Mutating a minibinder against a cupin domain protein

The starting design was a 65-residue minibinder that set a strand and a helix against the strands of its target, a cupin type-2 domain-containing protein from unclassified Alphaproteobacteria. All structures and outcomes here were computed predictions, and binding was never measured.

Target sequence: MRNKMMAAAAAAMVIAAGTALAQSGGVMAVSQGPNTQTYDIPPDSKPQTVIITTRAFKPGESASPHIHHGVELAEVISGTVEVYRKGQKPEIVKAGGSFLIPREAPHDARNIGTDDVQLAVTLVIDKGTAPRTPVDAAQLK

Starting binder: DDDNRRVEIDIIRRRDEDGNPIVELYIKRFKPLDPRILRRSLELVEALIPPDATVYIYVDDDDDI

The predicted pose of the binder on its target:
């Protein structure tokens, strides 16, 4: 009963927010102080699942190399994470920062700091697919 | 995945018989998160909805919600 009431409240929040005039048709905007980053999320006719969750890493821990069958948007709530993407230099992201992983892009993330990392993660993936698919570390080259 | 705090919403995009855009949202899982994270993430979901779409919202009758 309580869980249904909370789900109904969440549905009401989505309806209220869904009247926003700033709809971008598949572009996510993430603000970091005076700067805004925008991320293209293709409008897709295929069913998708949005997963909103958190991930925690202790110092030295990593997500291990993987892909998603969709896009990942992550915001660093606390700590410092280093993001590894195929063919790119590592990117250091601190608390308040964010990063986006495109569909099918091999990547990893590691807590390179001395404090715990907490990420707020939004996945927009193909419905019915695994949220995370491990890949060989060689694919990050 | 009973202990993981997360929200799962299926988004299905279609058109009615007249070609008008429709978005169906199925709330599959709703386990409370930090309110600041939840609000921000729902704003991102809103960005996935075309402004001219008719939106239908369904709550899964699963006890895990």

The binder's first strand paired with a target strand, with backbone hydrogen bonds from Val7, Ile9 and Ile11 to target Ile52, Val50 and Gln48. Its helix laid Ile37, Ser41, Leu44 and Leu48 across the target's sheet, while its other strands met the target's N-terminal helix.

Round 1 changed Leu44 to Val in the binder's helix and was expected to leave affinity about the same. The shorter side chain traded target Met28 and Leu73 for Thr122 as the binder shifted. The starting design remained the running best.

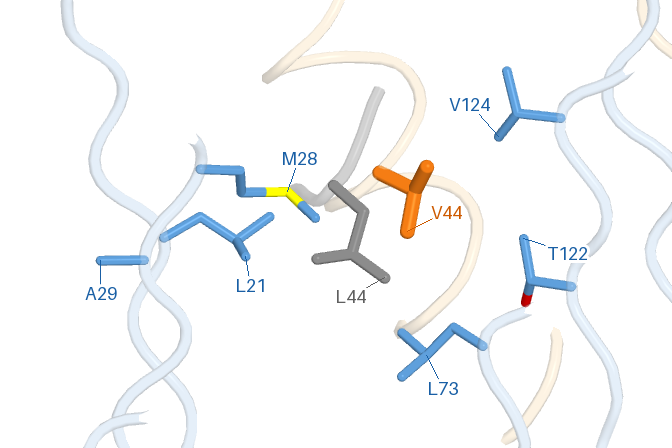
Leu44 to Val near target Met28, Leu73 and Thr122, with the old side chain gray, the new one orange and target residues blue. The close-ups each come from a single predicted structure, whose polar contacts are dashed; a bond that most other predictions lack is treated as absent in the text.

Round 2, Leu44 to Arg, was expected to enhance affinity and became the running best. In a shifted pose, arginine kept the contact with target Leu73 and formed a salt bridge with target Glu75. Its long carbon stem and charged tip probably suited a hydrophobic patch bordered by an acid.

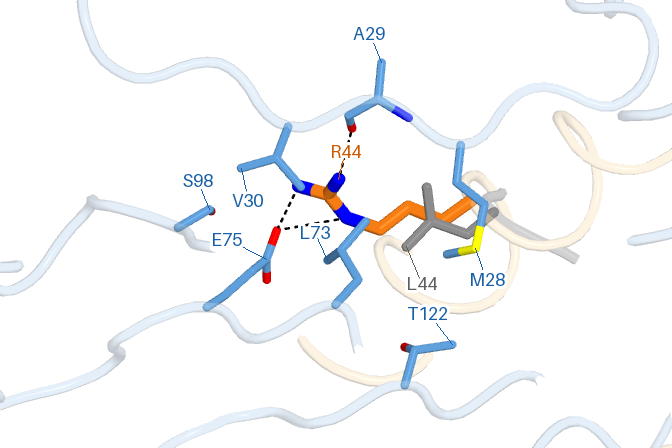
Leu44 to Arg near target Met28, Leu73 and Glu75.

Round 3 changed Ser41 to Lys in the helix, which was expected to reduce affinity greatly. Serine had rested against target Ile52, and the variant could not be placed reliably. A long, charged side chain may have had no room there.

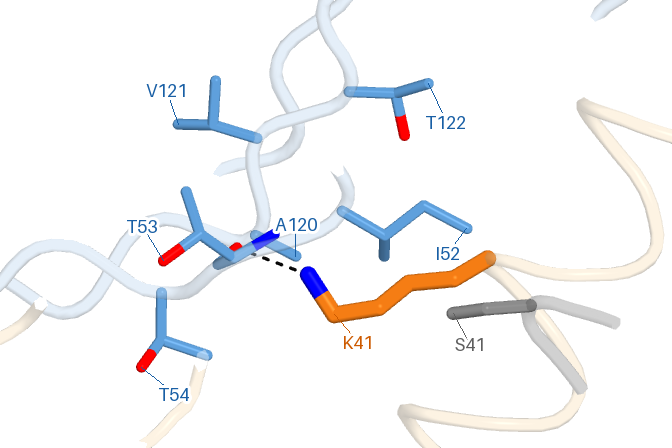
Ser41 to Lys near target Ile52, Ala120 and Thr122.

In round 4, Arg5 to Lys, in the loop before the first strand, left predicted affinity essentially unchanged and was not kept. Both residues bonded to target Thr53 through their backbone, which may explain the tolerance, although binder Asp10 lost its salt bridge to target Lys127.

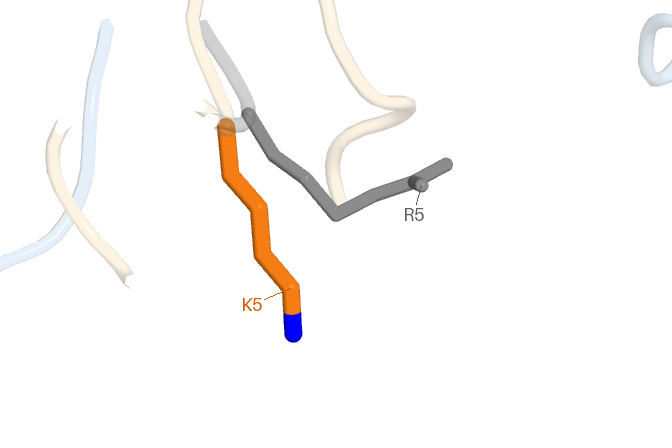
Arg5 to Lys, with no target residue near enough to draw.

Round 5 combined Arg40 to Ile with Glu46 to Ala in the helix, and the pair was expected to enhance affinity. Both entered the running best. Position 40 still lay against target Glu75, and position 46 against target Gly18. The binder shifted, bringing its Phe30 onto target Val14 and its Arg44 onto target Met28 while giving up other contacts. Neither mutation could be credited alone.

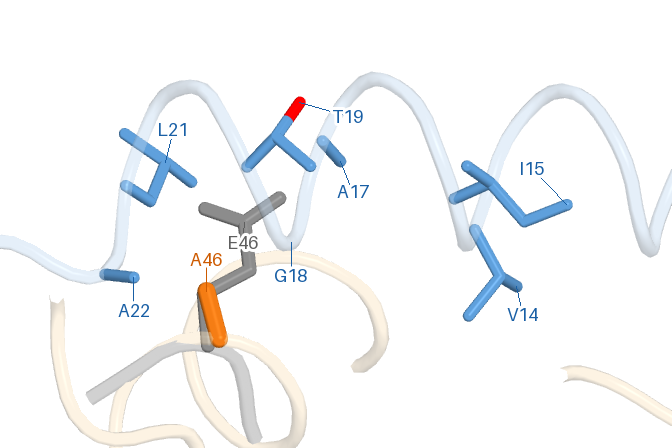
Glu46 to Ala near target Ala17, Gly18 and Leu21.

Round 6 paired Ile9 to Lys in the first strand with Ile49 to Lys in the loop after the helix, and a large reduction in affinity was expected. Ile9 had paired with target Val50, whereas Ile49 only grazed target Ala22. No dependable complex emerged. Charge within the pairing strand may have been disruptive, but the two effects were not separated.

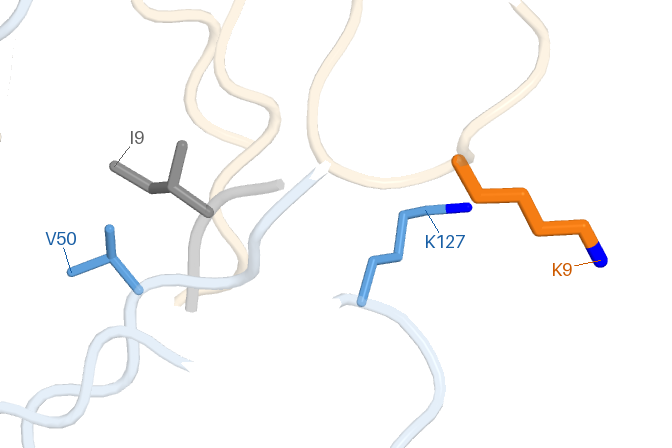
Ile9 to Lys, overlaid on the earlier pose, near target Val50 and Lys127.

Round 7, Arg44 to Tyr, was expected to reduce affinity sharply. The ring kept target Met28, Leu73 and Thr122 and reached Ile41, Val71 and Val124, but the salt bridge to target Glu75 vanished and the binder moved. Broader hydrophobic contact apparently did not make up for those changes.

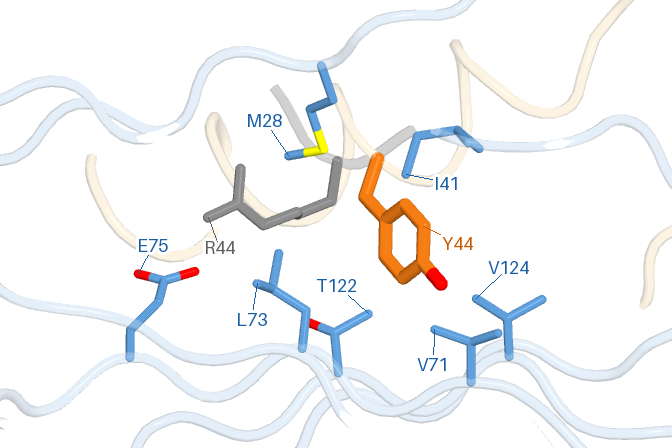
Arg44 to Tyr among target Met28, Leu73, Glu75 and Val124.

Round 8 changed Pro50 to Val in the loop after the helix, with a steep fall in predicted affinity. Proline had made no lasting target contact, yet the variant had no reliable placement. Contacts did not explain this, though proline's rigid ring may have shaped the loop.

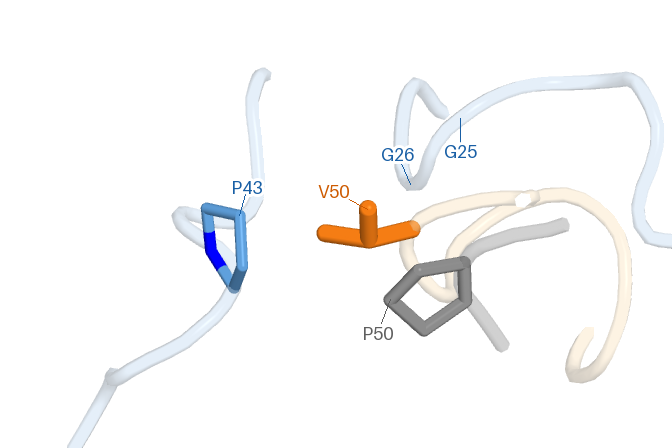
Pro50 to Val, overlaid on the earlier pose, near target Gly25, Gly26 and Pro43.

In round 9, Val7 to Glu in the first strand was expected to reduce affinity greatly. The backbone bond to target Ile52 survived, but side-chain packing against it was lost, as were some contacts with the target's helix. A carboxylate was probably a poor neighbor for that hydrophobic residue. The round 5 design remained the running best.

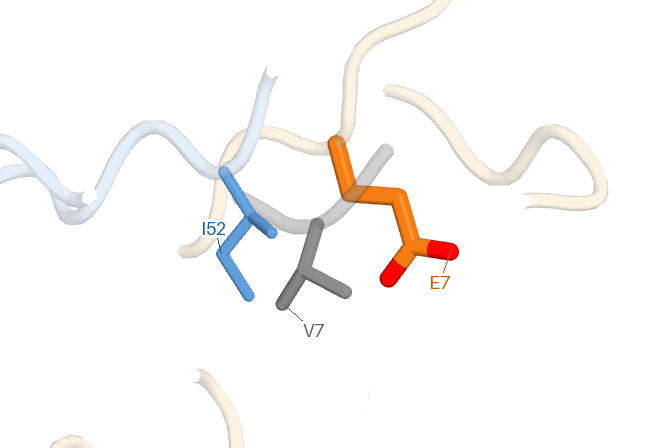
Val7 to Glu beside target Ile52.

Round 10, Ser41 to Gly, was expected to enhance affinity and was carried forward. Serine by then only brushed target Ile52, and glycine lightly touched both Ile52 and Thr122. Elsewhere, binder Arg5 regained its bond to target Thr53 and binder Arg6 met target Ile51, though some contacts were lost. Together with the lysine result, this suggested a tight space that favored a small residue.

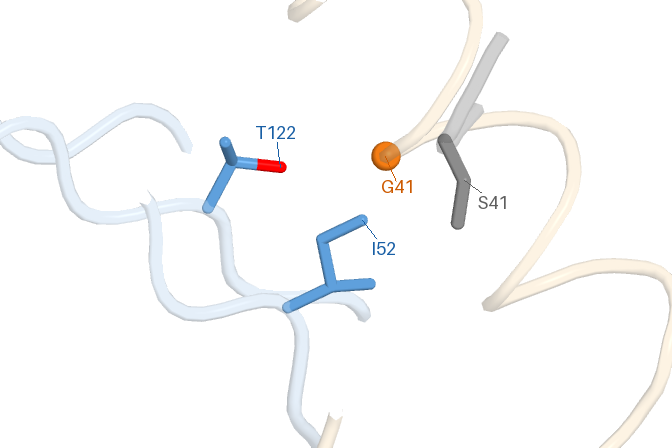
Ser41 to Gly beside target Ile52 and Thr122.

Round 11 changed Ile37 to Trp in the helix, with no clear change in expected affinity, and was not adopted. Tryptophan kept target Ala120 and added Ile77, but binder Arg36 lost its own contact with that isoleucine and binder Asp10 lost its salt bridge. Gains and losses may have canceled.

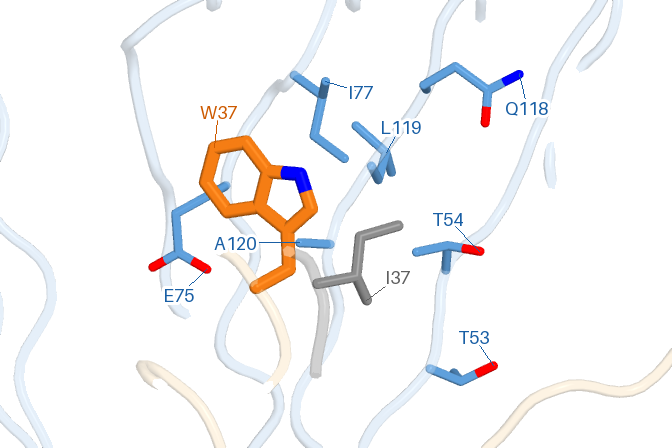
Ile37 to Trp near target Ile77 and Ala120.

In round 12, Leu33 to His in the second strand was expected to leave affinity similar, so leucine stayed. Histidine exchanged target Ile52 and Thr53 for neighboring Thr54, suggesting that this position could pack in more than one way.

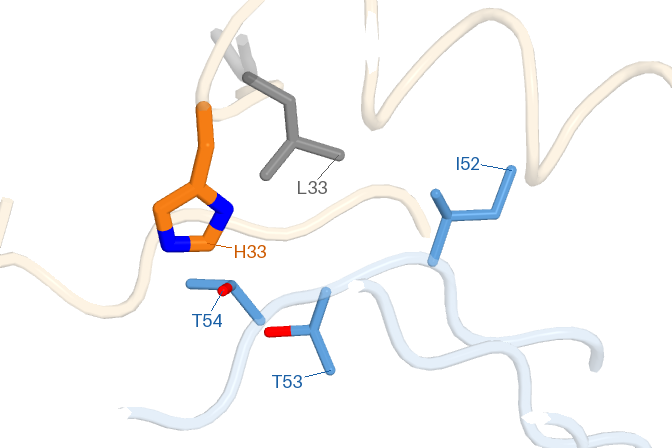
Leu33 to His beside target Ile52, Thr53 and Thr54.

Round 13, Lys31 to Arg in the same strand, made little difference to predicted affinity and was set aside. Lysine had skimmed target Asn3, while arginine came near the like charge of target Arg2. Any repulsion there appeared to cost little.

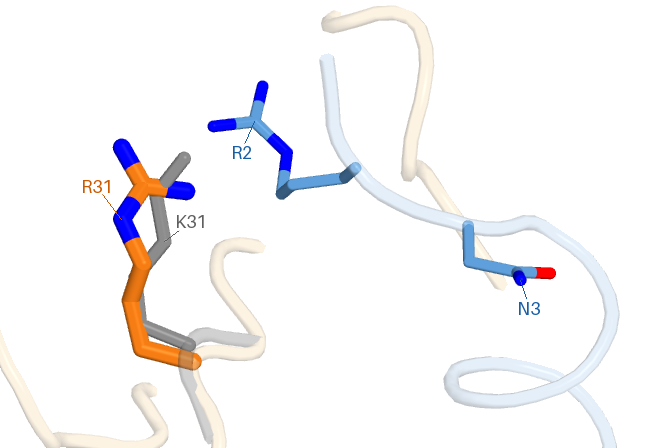
Lys31 to Arg near target Arg2 and Asn3.

Round 14 changed Leu48 to Ile at the end of the helix and was expected to reduce affinity. Isoleucine retained target Met28 and Ile41 but lost Val124, and binder Ala47 lost its backbone bonds to target Ser24 and Gly25. Branching closer to the backbone probably fitted this patch less well.

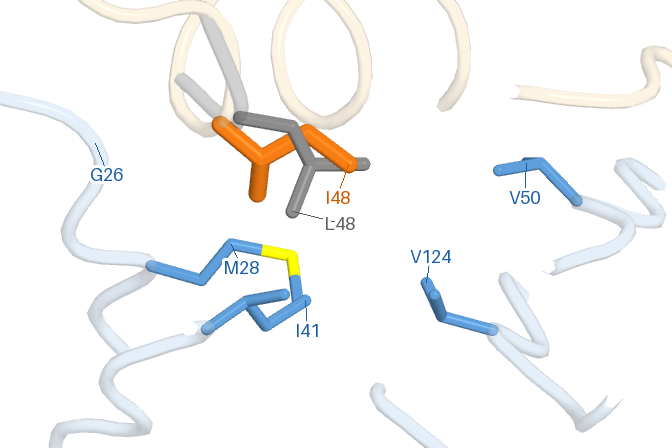
Leu48 to Ile among target Met28, Ile41 and Val124.

In round 15, Ile40 to His in the helix was expected to reduce affinity. A hydrogen bond to target Glu75 replaced packing against it, while binder Arg36 and Leu38 lost target Ile77 and Met13, respectively. The new bond may not have repaid the lost packing, since polar groups must shed water to pair.

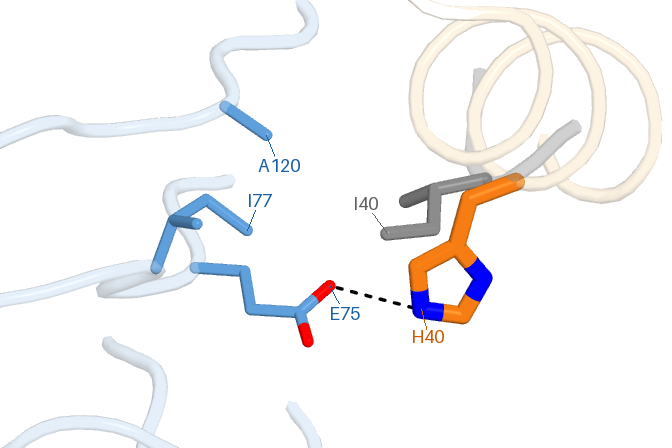
Ile40 to His near target Glu75, Ile77 and Ala120.

Round 16 joined Phe30 to Leu in the second strand with Glu43 to Leu in the helix, and reduced affinity was expected. Phenylalanine had covered target Met6, Ala10 and Met13, whereas its replacement reached only Ala7. Position 43 lost target Leu21, and the binder shifted. Either mutation could have been responsible, and neither was kept.

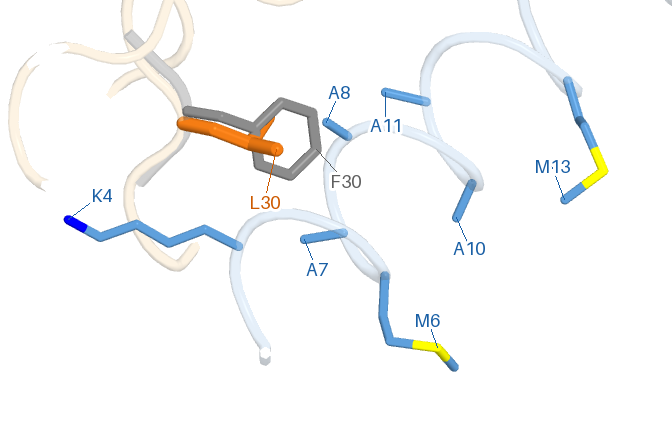
Phe30 to Leu near target Met6, Ala7, Ala10 and Met13.

The best design overall came from round 10 and carried Arg40 to Ile, Ser41 to Gly, Leu44 to Arg and Glu46 to Ala. Its interface was predicted with confidence, and its expected affinity was far above that of the start.

Final binder: DDDNRRVEIDIIRRRDEDGNPIVELYIKRFKPLDPRILRIGLERVAALIPPDATVYIYVDDDDDI

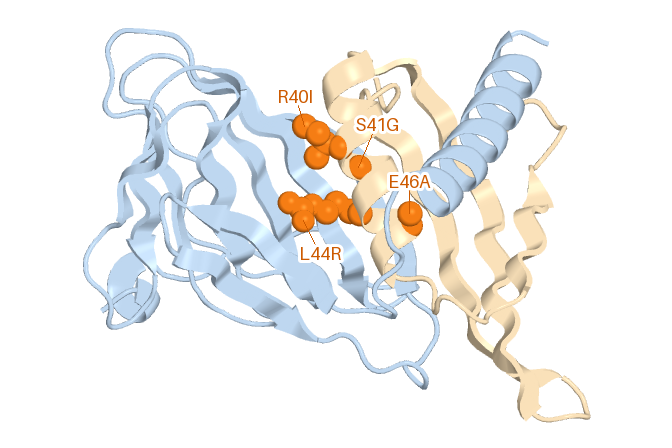
The final complex, with the target pale blue, the binder pale orange and the side chains that differ from the start as orange spheres.

For this target, the predictions favored a binder strand paired through positions 7, 9 and 11, with a hydrophobic side chain at 7 against target Ile52. On the binder's helix they favored glycine at 41, leucine at 48, isoleucine over histidine at 40, and arginine at 44. That arginine first bridged to target Glu75, but in the final model it lay on target Met28, Leu73 and Thr122 and bonded to the backbone of Ala29, so charge pairing was probably only part of its value.

The predictions also favored keeping binder Pro50 and, less certainly, Phe30, while positions 5, 31, 33 and 37 tolerated the substitutions tried. They argued against lysine at 41, glutamate at 7, tyrosine at 44, isoleucine at 48, and lysines at 9 and 49 together.